# Mutating a minibinder against an MmcQ/YjbR family protein

The starting design is a 64-residue minibinder that rests its second and third helices against an MmcQ/YjbR family DNA-binding protein from Bacillota.

Target sequence: MQYEEIRAYCLDKQGAMETFPFGDDVAVMKIGNKMFALLSHRDGISHISLKCEPDVSEVLREQYAAIKPGYHLNKRHWNTVELDETIPAEEIIGMVDRSYNLVFKSLKKAEREAISAFKCYR

Starting binder: MSLLEEAKELMRKKGMSPASLAKYLAEKLQREYKEGKISEEVANRKFRKIMEVIAQLMKEEEEN

Computed backbone of the complex, before any changes:
Amino acid sequence: MQYEEIRAYCLDKQGAMETFPFGDDVAVMKIGNKMFALLSHRDGISHISLKCEPDVSEVLREQYAAIKPGYHLNKRHWNTVELDETIPAEEIIGMVDRSYNLVFKSLKKAEREAISAFKCYR
Amino acid sequence: MSLLEEAKELMRKKGMSPASLAKYLAEKLQREYKEGKISEEVANRKFRKIMEVIAQLMKEEEEN
């Protein structure tokens, strides 16, 4: 699954916004004021960093060599996934969905209500 | 008047919580988009502004 496909998938999530708080080389996907995905391209290789429960993160890293502890992020709750074609697209999509849902559940009620009401963003 | 000040006035006049206001503003924006009155780009920009206002209202409520 290539960078642009994953970027499009992240932006299709309800309420998702793309921001560049660290400059042009890292796209930060947010809902409300919270990050759920960070996309970067370094040395010809694309990466996505995603939030995940610590227990699940450890299992994923054991299953896939391309998954490492979060790069410059909380290593207990974030994984960084190298997009090297070794991980099935369905697994990457599932990890994006998991990160999005974790962050969405952490939002305040007012934020969740607004995001739920604005469904035709795309 | 700023969008934040308009939101506060609306809350006071209608007796709304921040959550109720958030839903109201987002639903209104959704209708405008579905009716073709605004483009997707404009709708997304306005939605980002609504989210910023909601965040500020929540911050002020916690401080008071």
């Amino acid at each position: 699954m290539q960078y642009e496909e994953i970027r499009a998938y992240c932006l299709d999530k309800q309420g998702a916004m793309e921001t560049f708080p660290f400059g042009d080389d890292v796209a930060v996907m947010k809902i409300g004021n919270k990050m759920f995905a960070l996309l970067s391209h370094r040395d010809g290789i694309s990466h996505i960093s995603l939030k995940c429960e610590p227990d699940v993160s450890e299992v994923l890293r054991e299953q896939y060599a391309a998954i490492k502890p979060g790069y410059h992020l909380n290593k207990r709750h974030w994984n960084t996934v190298e997009l090297d074609e070794t991980i099935p697209a369905e697994e990457i999509i599932g990890m994006v969905d998991r990160s999005y849902n974790l962050v969405f559940k952490s939002l305040k009620k007012a934020e969740r209500e607004a995001i739920s009401a604005f469904k035709c963003y795309r | 008047m700023s969008l934040l000040e308009e939101a506060k006035e609306l809350m006071r006049k209608k007796g709304m919580s921040p959550a109720s206001l958030a839903k109201y503003l987002a639903e209104k924006l959704q209708r405008e988009y579905k009716e073709g009155k605004i483009s997707e780009e404009v709708a997304n920009r306005k939605f980002r502004k609504i989210m910023e206002v909601i965040a500020q209202l929540m911050k002020e409520e916690e401080e008071n």

The binder mainly covers the target helix running from Lys109 to Ala117 and the tail that follows, Phe118 to Arg122. Binder Leu29, Ala43 and Phe47 gather around target Phe118, while binder Glu62 forms a salt bridge with target Lys108. All structures here are predicted, and every effect is computed from the modelled interface, not measured. Below, residues belong to the binder unless marked as the target's.

## Lys34→Glu/Ile54→Val/Glu62→Asp

Lys34 has no steady partner, Ile54 touches target Ala110, and Glu62 pairs with target Lys108. Do these mutations weaken predicted binding?

Yes, they do, and no reliable pose emerges. Shortening two contacting side chains might loosen helix 3, but the charge reversal at position 34 could equally be responsible. The starting design remains the current lead.

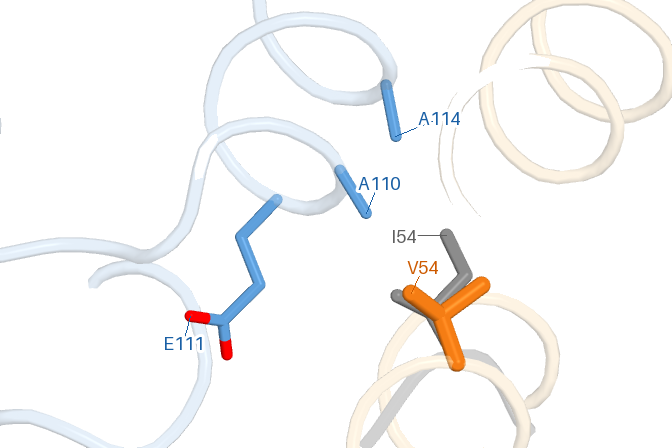
Ile54→Val beside target Ala110, Glu111 and Ala114, with the old side chain gray, the new one orange and target residues blue. In every panel, a dashed line is a polar contact in that particular model; only those that persist from model to model count as bonds in the text.

## Ala19→Ser/Ile54→Val/Glu62→Arg

Ala19, in helix 2, lies against target Lys109 and Ala110. Ile54 shares that alanine, and Glu62 bridges to target Lys108. Can you tell whether this mutant improves or worsens binding?

It worsens predicted binding and leaves the pose uncertain. Arginine would face a like charge in target Lys108, a plausible but unisolated cause.

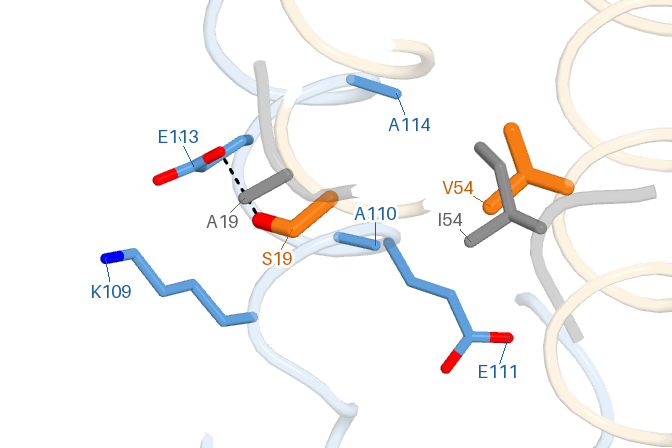
Ala19→Ser and Ile54→Val near target Lys109, Ala110 and Glu111.

## Asn44→His/Ala55→Gln

In helix 3, Asn44 only grazes target Phe118 and Tyr121, and Ala55 makes no lasting contact. Does this mutant enhance binding?

Yes, it enhances predicted binding and becomes the current lead. His44 settles against target Cys120 and Arg122. Gln55 touches target Asn33 and hydrogen-bonds to target Glu111 and the backbone of target Gly32. Arg48 also gains a hydrogen bond to the backbone of target Glu18. The larger polar side chains probably span gaps their predecessors leave open, though neither can be credited alone.

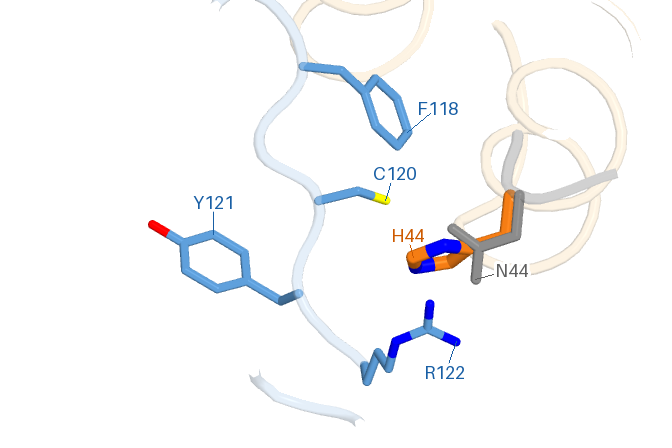
Asn44→His among target Phe118, Cys120, Tyr121 and Arg122.

## Glu27→Trp/Ala43→Gln/Arg48→Ala/Glu62→Ser

Glu27 brushes target Ala117, Ala43 meets target Phe118, Arg48 holds target Met17 and Glu18, and Glu62 pairs with target Lys108. Is this mutant likely to gain or lose affinity?

It is predicted to lose a great deal, with no dependable pose. Alanine and serine cannot reproduce the old hydrogen bond and salt bridge, and Gln43 may crowd target Phe118.

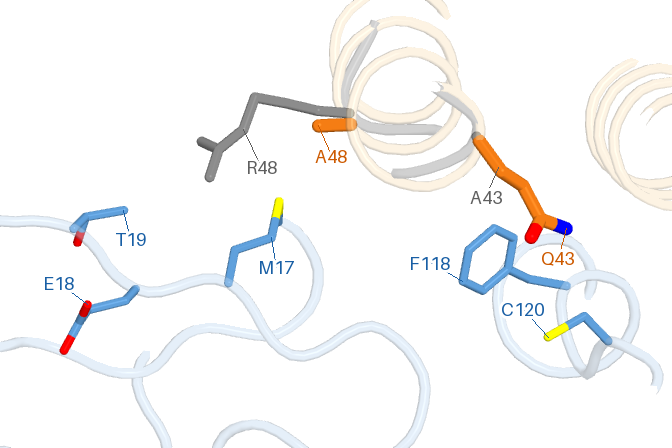
Arg48→Ala and Ala43→Gln with target Met17, Glu18 and Phe118.

## Glu40→Lys/Met58→Gln/Glu62→Asp

At one end of helix 3, Glu40 contacts target Cys120 and Arg122. At the other, Met58 touches target Lys108 and Glu111, and Glu62 bridges to that lysine. Are these mutations favourable or unfavourable for binding?

They are predicted to be favourable, and all three join the current lead. The new side chains keep the same neighbours and the salt bridge survives, although hydrogen bonds to the target backbone at Arg122 and Glu18 drop out. The contacts do not explain the gain.

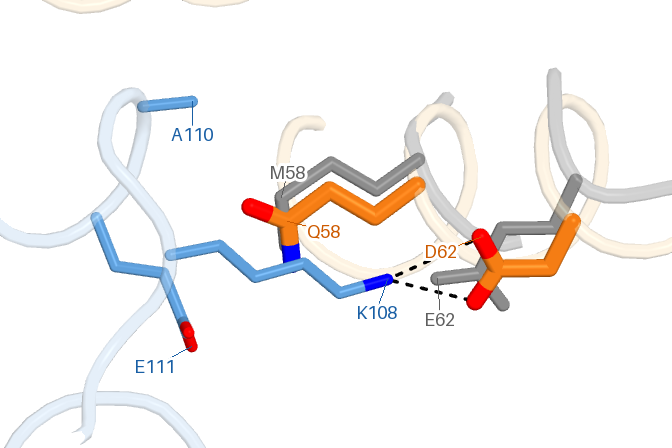
Met58→Gln and Glu62→Asp near target Lys108 and Glu111.

## Ala22→Tyr/Gln30→Asp

In helix 2, Ala22 rests on target Ala110 and Gln30 hydrogen-bonds to the backbone of target Lys119. True or false: these mutations make a weaker binder?

True, it is predicted to be far weaker and cannot be placed reliably. Tyrosine may not fit between the helices, and aspartate lacks glutamine's reach and hydrogen-bond donor.

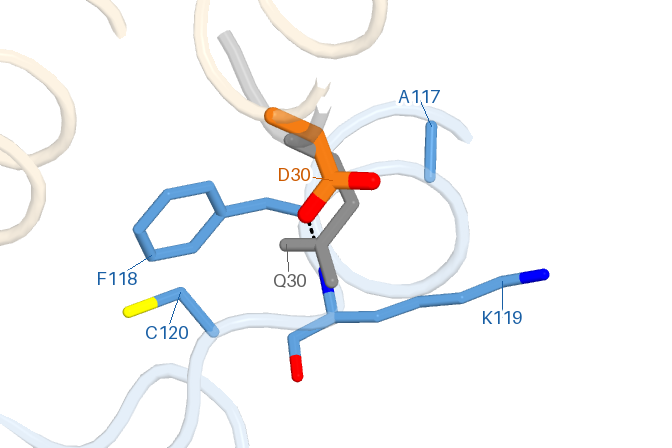
Gln30→Asp beside target Phe118, Lys119 and Cys120.

## Lys40→Tyr/His44→Tyr/Met51→Lys

Lys40 and His44 lie against target Cys120 and Arg122, with His44 bonded to the cysteine's backbone. Met51 covers target Glu111 and Ile115. Do these mutations weaken binding?

Yes, greatly in the prediction, which finds no convincing pose. Two tyrosines may crowd the target's tail, while Lys51 would bring a charge beside hydrophobic target Ile115.

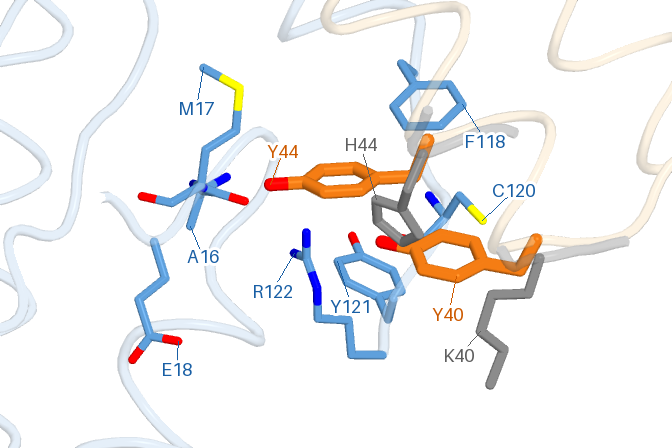
His44→Tyr and Lys40→Tyr, laid onto the earlier pose, near target Cys120 and Arg122.

## Ala19→Lys/Ala26→Trp/Lys40→Ile/His44→Gln

Ala19 meets target Lys109 and Ala110, Ala26 faces target Ala114, and Lys40 and His44 hold the target's tail. Can you tell whether binding improves or worsens?

Predicted binding worsens sharply, and the pose is unresolved. Lys19 may be repelled by target Lys109, and tryptophan probably overfills the space at position 26.

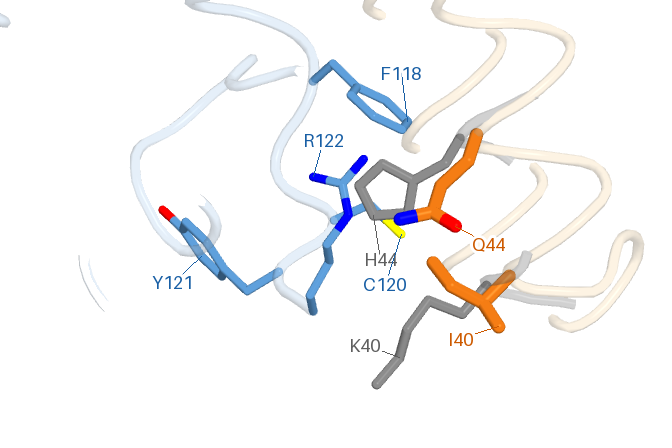
His44→Gln and Lys40→Ile, laid onto the earlier pose, beside target Cys120 and Arg122.

## Pro18→Asp/Leu29→Gln/Tyr33→Arg/Phe47→Leu

Pro18 skims target Ala110, Leu29 touches target Phe118, and Tyr33 touches target Cys120. Phe47 nestles among target Gly15, Ala114, Ile115 and Phe118. Does this mutant enhance binding?

No, it greatly reduces predicted binding, and the pose shifts. Gln29 and Arg33 lose steady contact, Leu47 keeps only target Ile115, and His44 loses its hydrogen bond. Thinning the hydrophobic cover of target Phe118 likely costs more than Lys37's new contacts with the tail return.

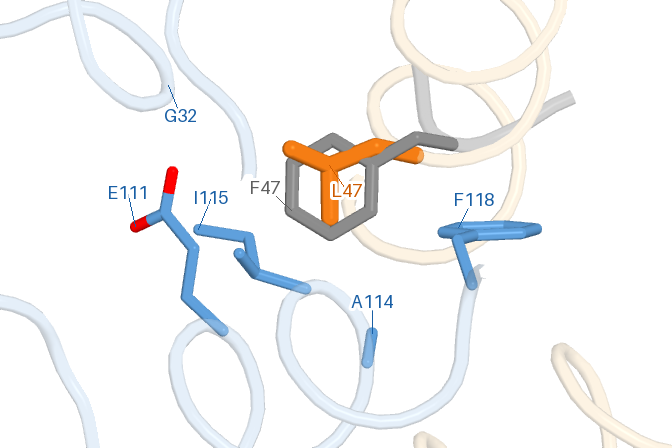
Phe47→Leu near target Ala114, Ile115 and Phe118, with the old binder laid onto the new pose.

## Ala19→Ser/Ala22→Leu

Both alanines sit against target Ala110, and Ala19 also meets target Lys109. Is affinity likely to rise or fall?

It is expected to fall steeply, and no trustworthy pose appears. The helices may approach too closely here for leucine's bulk or serine's polar hydroxyl.

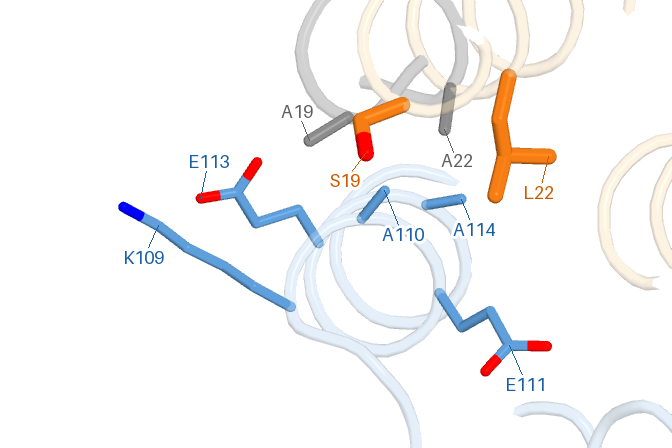
Ala22→Leu and Ala19→Ser facing target Lys109, Ala110 and Glu113.

## Lys40→Glu/His44→Asn/Gln55→Ala/Asp62→Glu

Each mutation restores a starting residue. Lys40 and His44 contact the target's tail, Gln55 reaches target Gly32, Asn33 and Glu111, and Asp62 pairs with target Lys108. Is the reversal favourable or unfavourable?

It is computed to be strongly unfavourable. Glu62 keeps the salt bridge, but Glu40 misses target Arg122, Asn44 hardly reaches the tail, and Ala55 has no steady partner. The losses at positions 44 and 55 probably matter most.

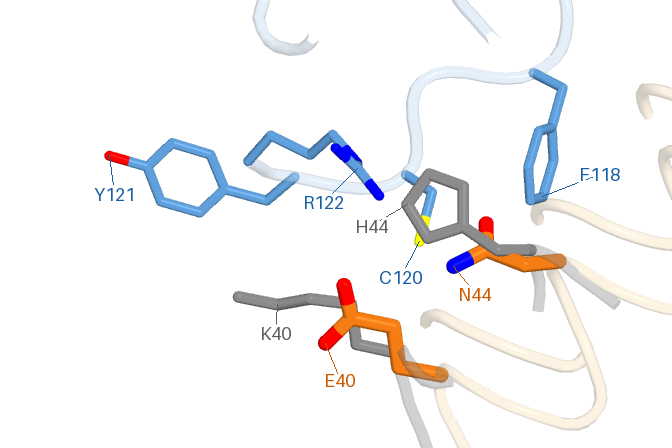
His44→Asn and Lys40→Glu with target Phe118, Cys120 and Arg122.

## Pro18→Leu/Ile38→Val/Ile54→Val/Lys59→Arg

Pro18 grazes target Ala110 and Ile54 rests on it. Ile38, in a loop, and Lys59 make no steady target contact. True or false: this mutant is a weaker binder?

False, it is predicted to bind more strongly and becomes the current lead. Leu18 and Val54 both lie against target Ala110, while Gln58 lets go of target Glu111. Fuller packing by leucine is a plausible reason, though it is not tested alone. Val54, like Asp62, first appears in a losing mutant, so a losing combination does not condemn each member.

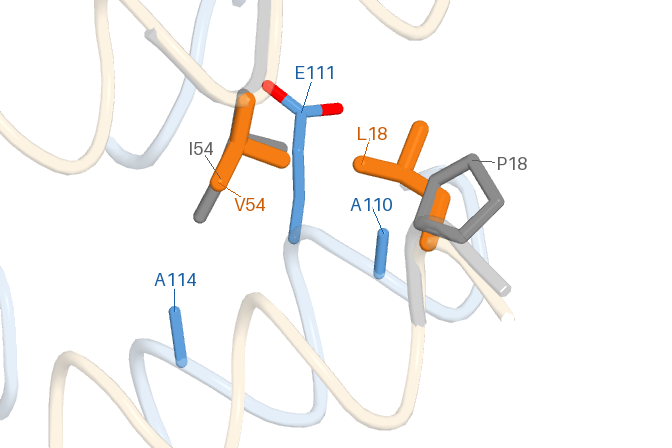
Ile54→Val and Pro18→Leu around target Ala110.

## Ala19→Leu/Ala22→Thr

Ala19 touches target Lys109 and, with Ala22, target Ala110. Do these mutations weaken binding?

Yes, modelled binding weakens greatly. Both positions leave target Ala110: Leu19 meets target Lys109 and Glu113, and Thr22 meets target Glu113 and Ala114. Gln55 also loses its bond to target Gly32, suggesting that added bulk on helix 2 disturbs helix 3.

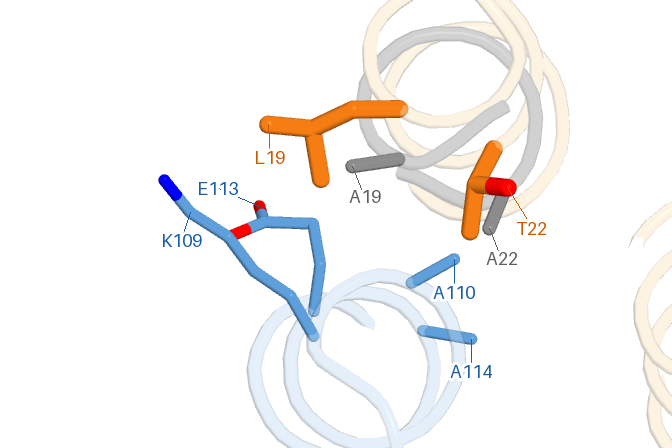
Ala19→Leu and Ala22→Thr along target Lys109, Ala110, Glu113 and Ala114.

## Ala26→Leu/Leu29→Tyr

Ala26 faces target Ala114, and Leu29 leans on target Phe118. Can you tell whether this pair improves or worsens binding?

It worsens predicted binding by a wide margin. Leu26 adds a contact with target Phe118, but Tyr29 and Ala43 lose theirs. Phe47 also leaves target Ala114, and Met51 leaves target Ile115. The larger residues seem to prop the hydrophobic centre open.

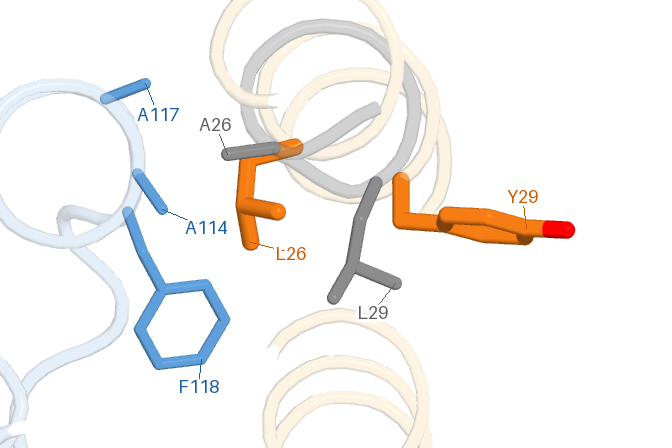
Ala26→Leu and Leu29→Tyr near target Ala114, Ala117 and Phe118.

## His44→Asn/Gln55→Pro

His44 and Gln55 hydrogen-bond to the target backbone at Cys120 and Gly32, respectively. Does this mutant enhance binding?

No, predicted binding is much reduced. Asn44 touches target Cys120 and Pro55 touches target Glu111, but neither makes a hydrogen bond. Contact alone seems a poor substitute, and proline may also distort helix 3.

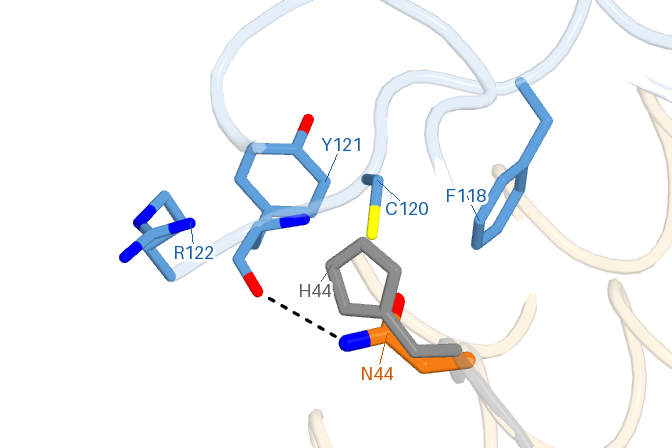
His44→Asn beside target Phe118, Cys120 and Arg122.

## Glu27→Leu/Tyr33→Arg/Phe47→Tyr

Glu27 brushes target Ala117, Tyr33 rests on target Cys120, and Phe47 sits among target Gly15, Ala114, Ile115 and Phe118. Is this mutant likely to gain or lose affinity?

It is predicted to lose affinity. Leu27 reaches target Ala117 and Arg33 keeps target Cys120, but Tyr47 trades target Ala114 and Ile115 for target Met17, and His44 loses its backbone bond. The hydroxyl may draw the ring from its hydrophobic seat, outweighing new contacts elsewhere.

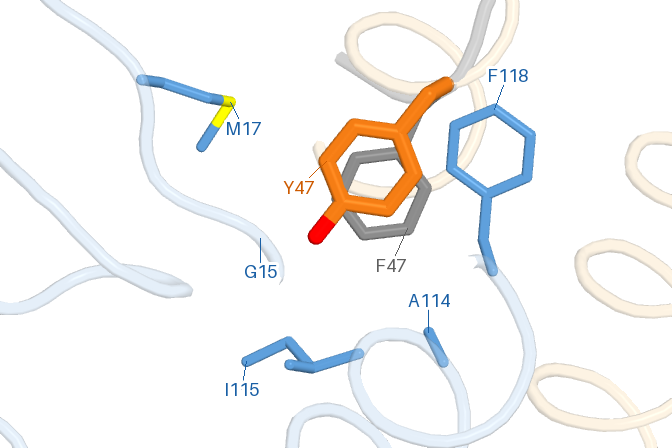
Phe47→Tyr among target Gly15, Met17, Ile115 and Phe118.

## Ala19→Ile/Arg48→Leu

Ala19 meets target Lys109 and Ala110. Arg48 lies along target Met17 and bonds to the backbone of target Glu18. Are these mutations favourable or unfavourable?

They are predicted to be highly unfavourable. Ile19 keeps alanine's partners, but Leu48 finds none, and His44 parts from target Cys120. Leucine probably lacks the reach and hydrogen bonding useful here, though isoleucine's bulk may contribute.

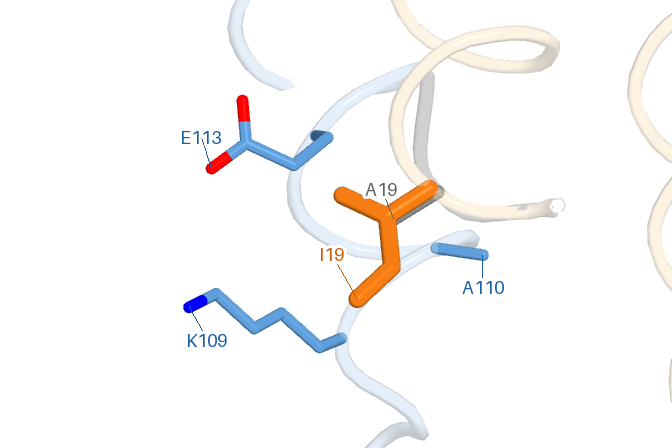
Ala19→Ile against target Lys109, Ala110 and Glu113.

## Ala19→Tyr/Leu29→Trp/Arg48→Met

Ala19 adjoins target Lys109 and Ala110, Leu29 touches target Phe118, and Arg48 holds target Met17 and Glu18. True or false: this mutant binds more weakly?

True, far more weakly by prediction, with no settled pose. The aromatic rings may crowd helix 2 away from the target, and methionine cannot donate arginine's hydrogen bond.

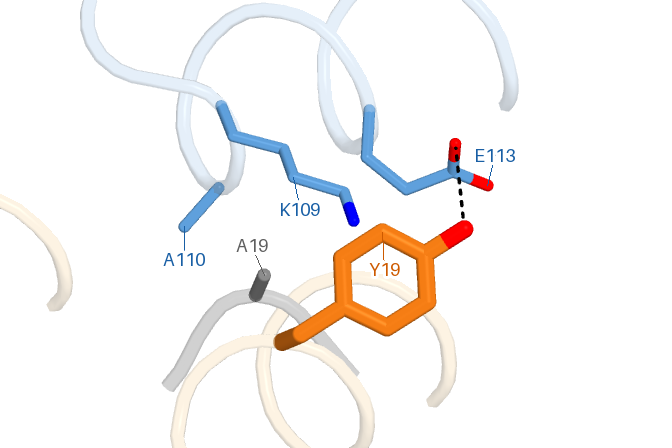
Ala19→Tyr near target Lys109, Ala110 and Glu113.

## Ala19→Tyr/Ala26→Tyr/Gln30→Trp/Phe47→Asn

Ala19 and Ala26 line the target helix, Gln30 bonds to target Lys119, and Phe47 sits against target Ile115 and Phe118. Do these mutations weaken binding?

Yes, predicted binding drops severely, and the placement is unreliable. The mutant likely adds bulk where room is scarce while removing the ring that fills the hydrophobic centre.

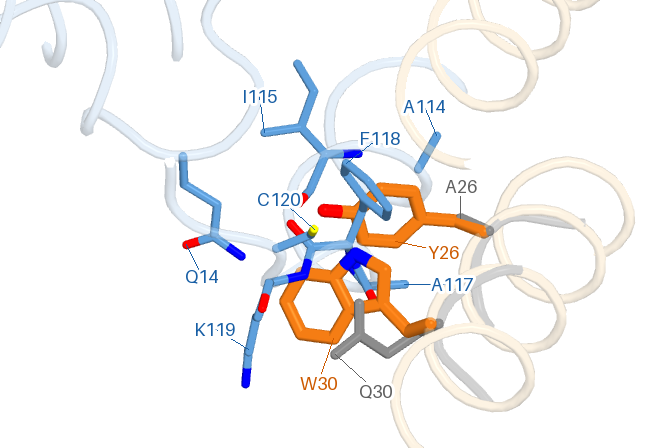
Gln30→Trp and Ala26→Tyr, laid onto the earlier pose, near target Ala114, Phe118 and Lys119.

## What this target wants from a binder

The best design combines Asn44→His/Ala55→Gln, Glu40→Lys/Met58→Gln/Glu62→Asp and Pro18→Leu/Ile38→Val/Ile54→Val/Lys59→Arg. It is predicted to bind far better than the start, with a confidently modelled interface.

Final binder: MSLLEEAKELMRKKGMSLASLAKYLAEKLQREYKEGKVSKEVAHRKFRKIMEVVQQLQREEDEN

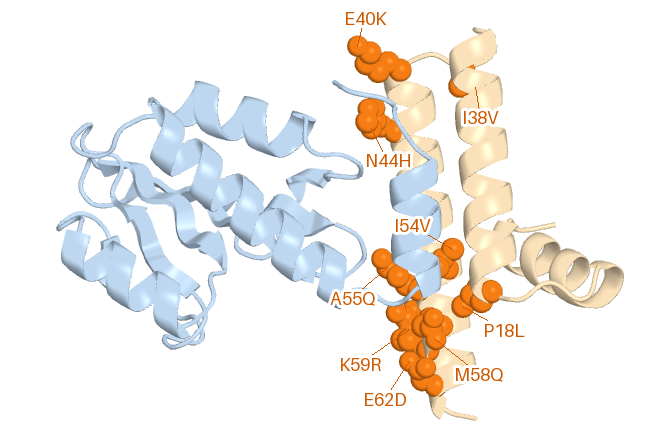
The final complex, with the target pale blue, the binder pale orange and side chains that differ from the start as orange spheres.

The predictions favour a hydrophobic centre, with Phe47 against target Ala114, Ile115 and Phe118, supported by Leu29, Ala43 and Met51. Along the target helix they favour alanine at binder positions 19, 22 and 26, with nonpolar Leu18 and Val54 beside target Ala110.

Around that centre, they favour polar side chains that reach the target's backbone: Gln30 to target Lys119, Lys40 to target Tyr121, His44 to target Cys120, Arg48 to target Glu18 and Gln55 to target Gly32. An acidic residue at position 62 pairs with target Lys108.

They disfavour enlarging the close-fitting alanines, making the centre polar, removing the backbone hydrogen bonds or facing target Lys108 with a positive charge. Because every mutant changes several residues, these preferences for individual positions remain inferences.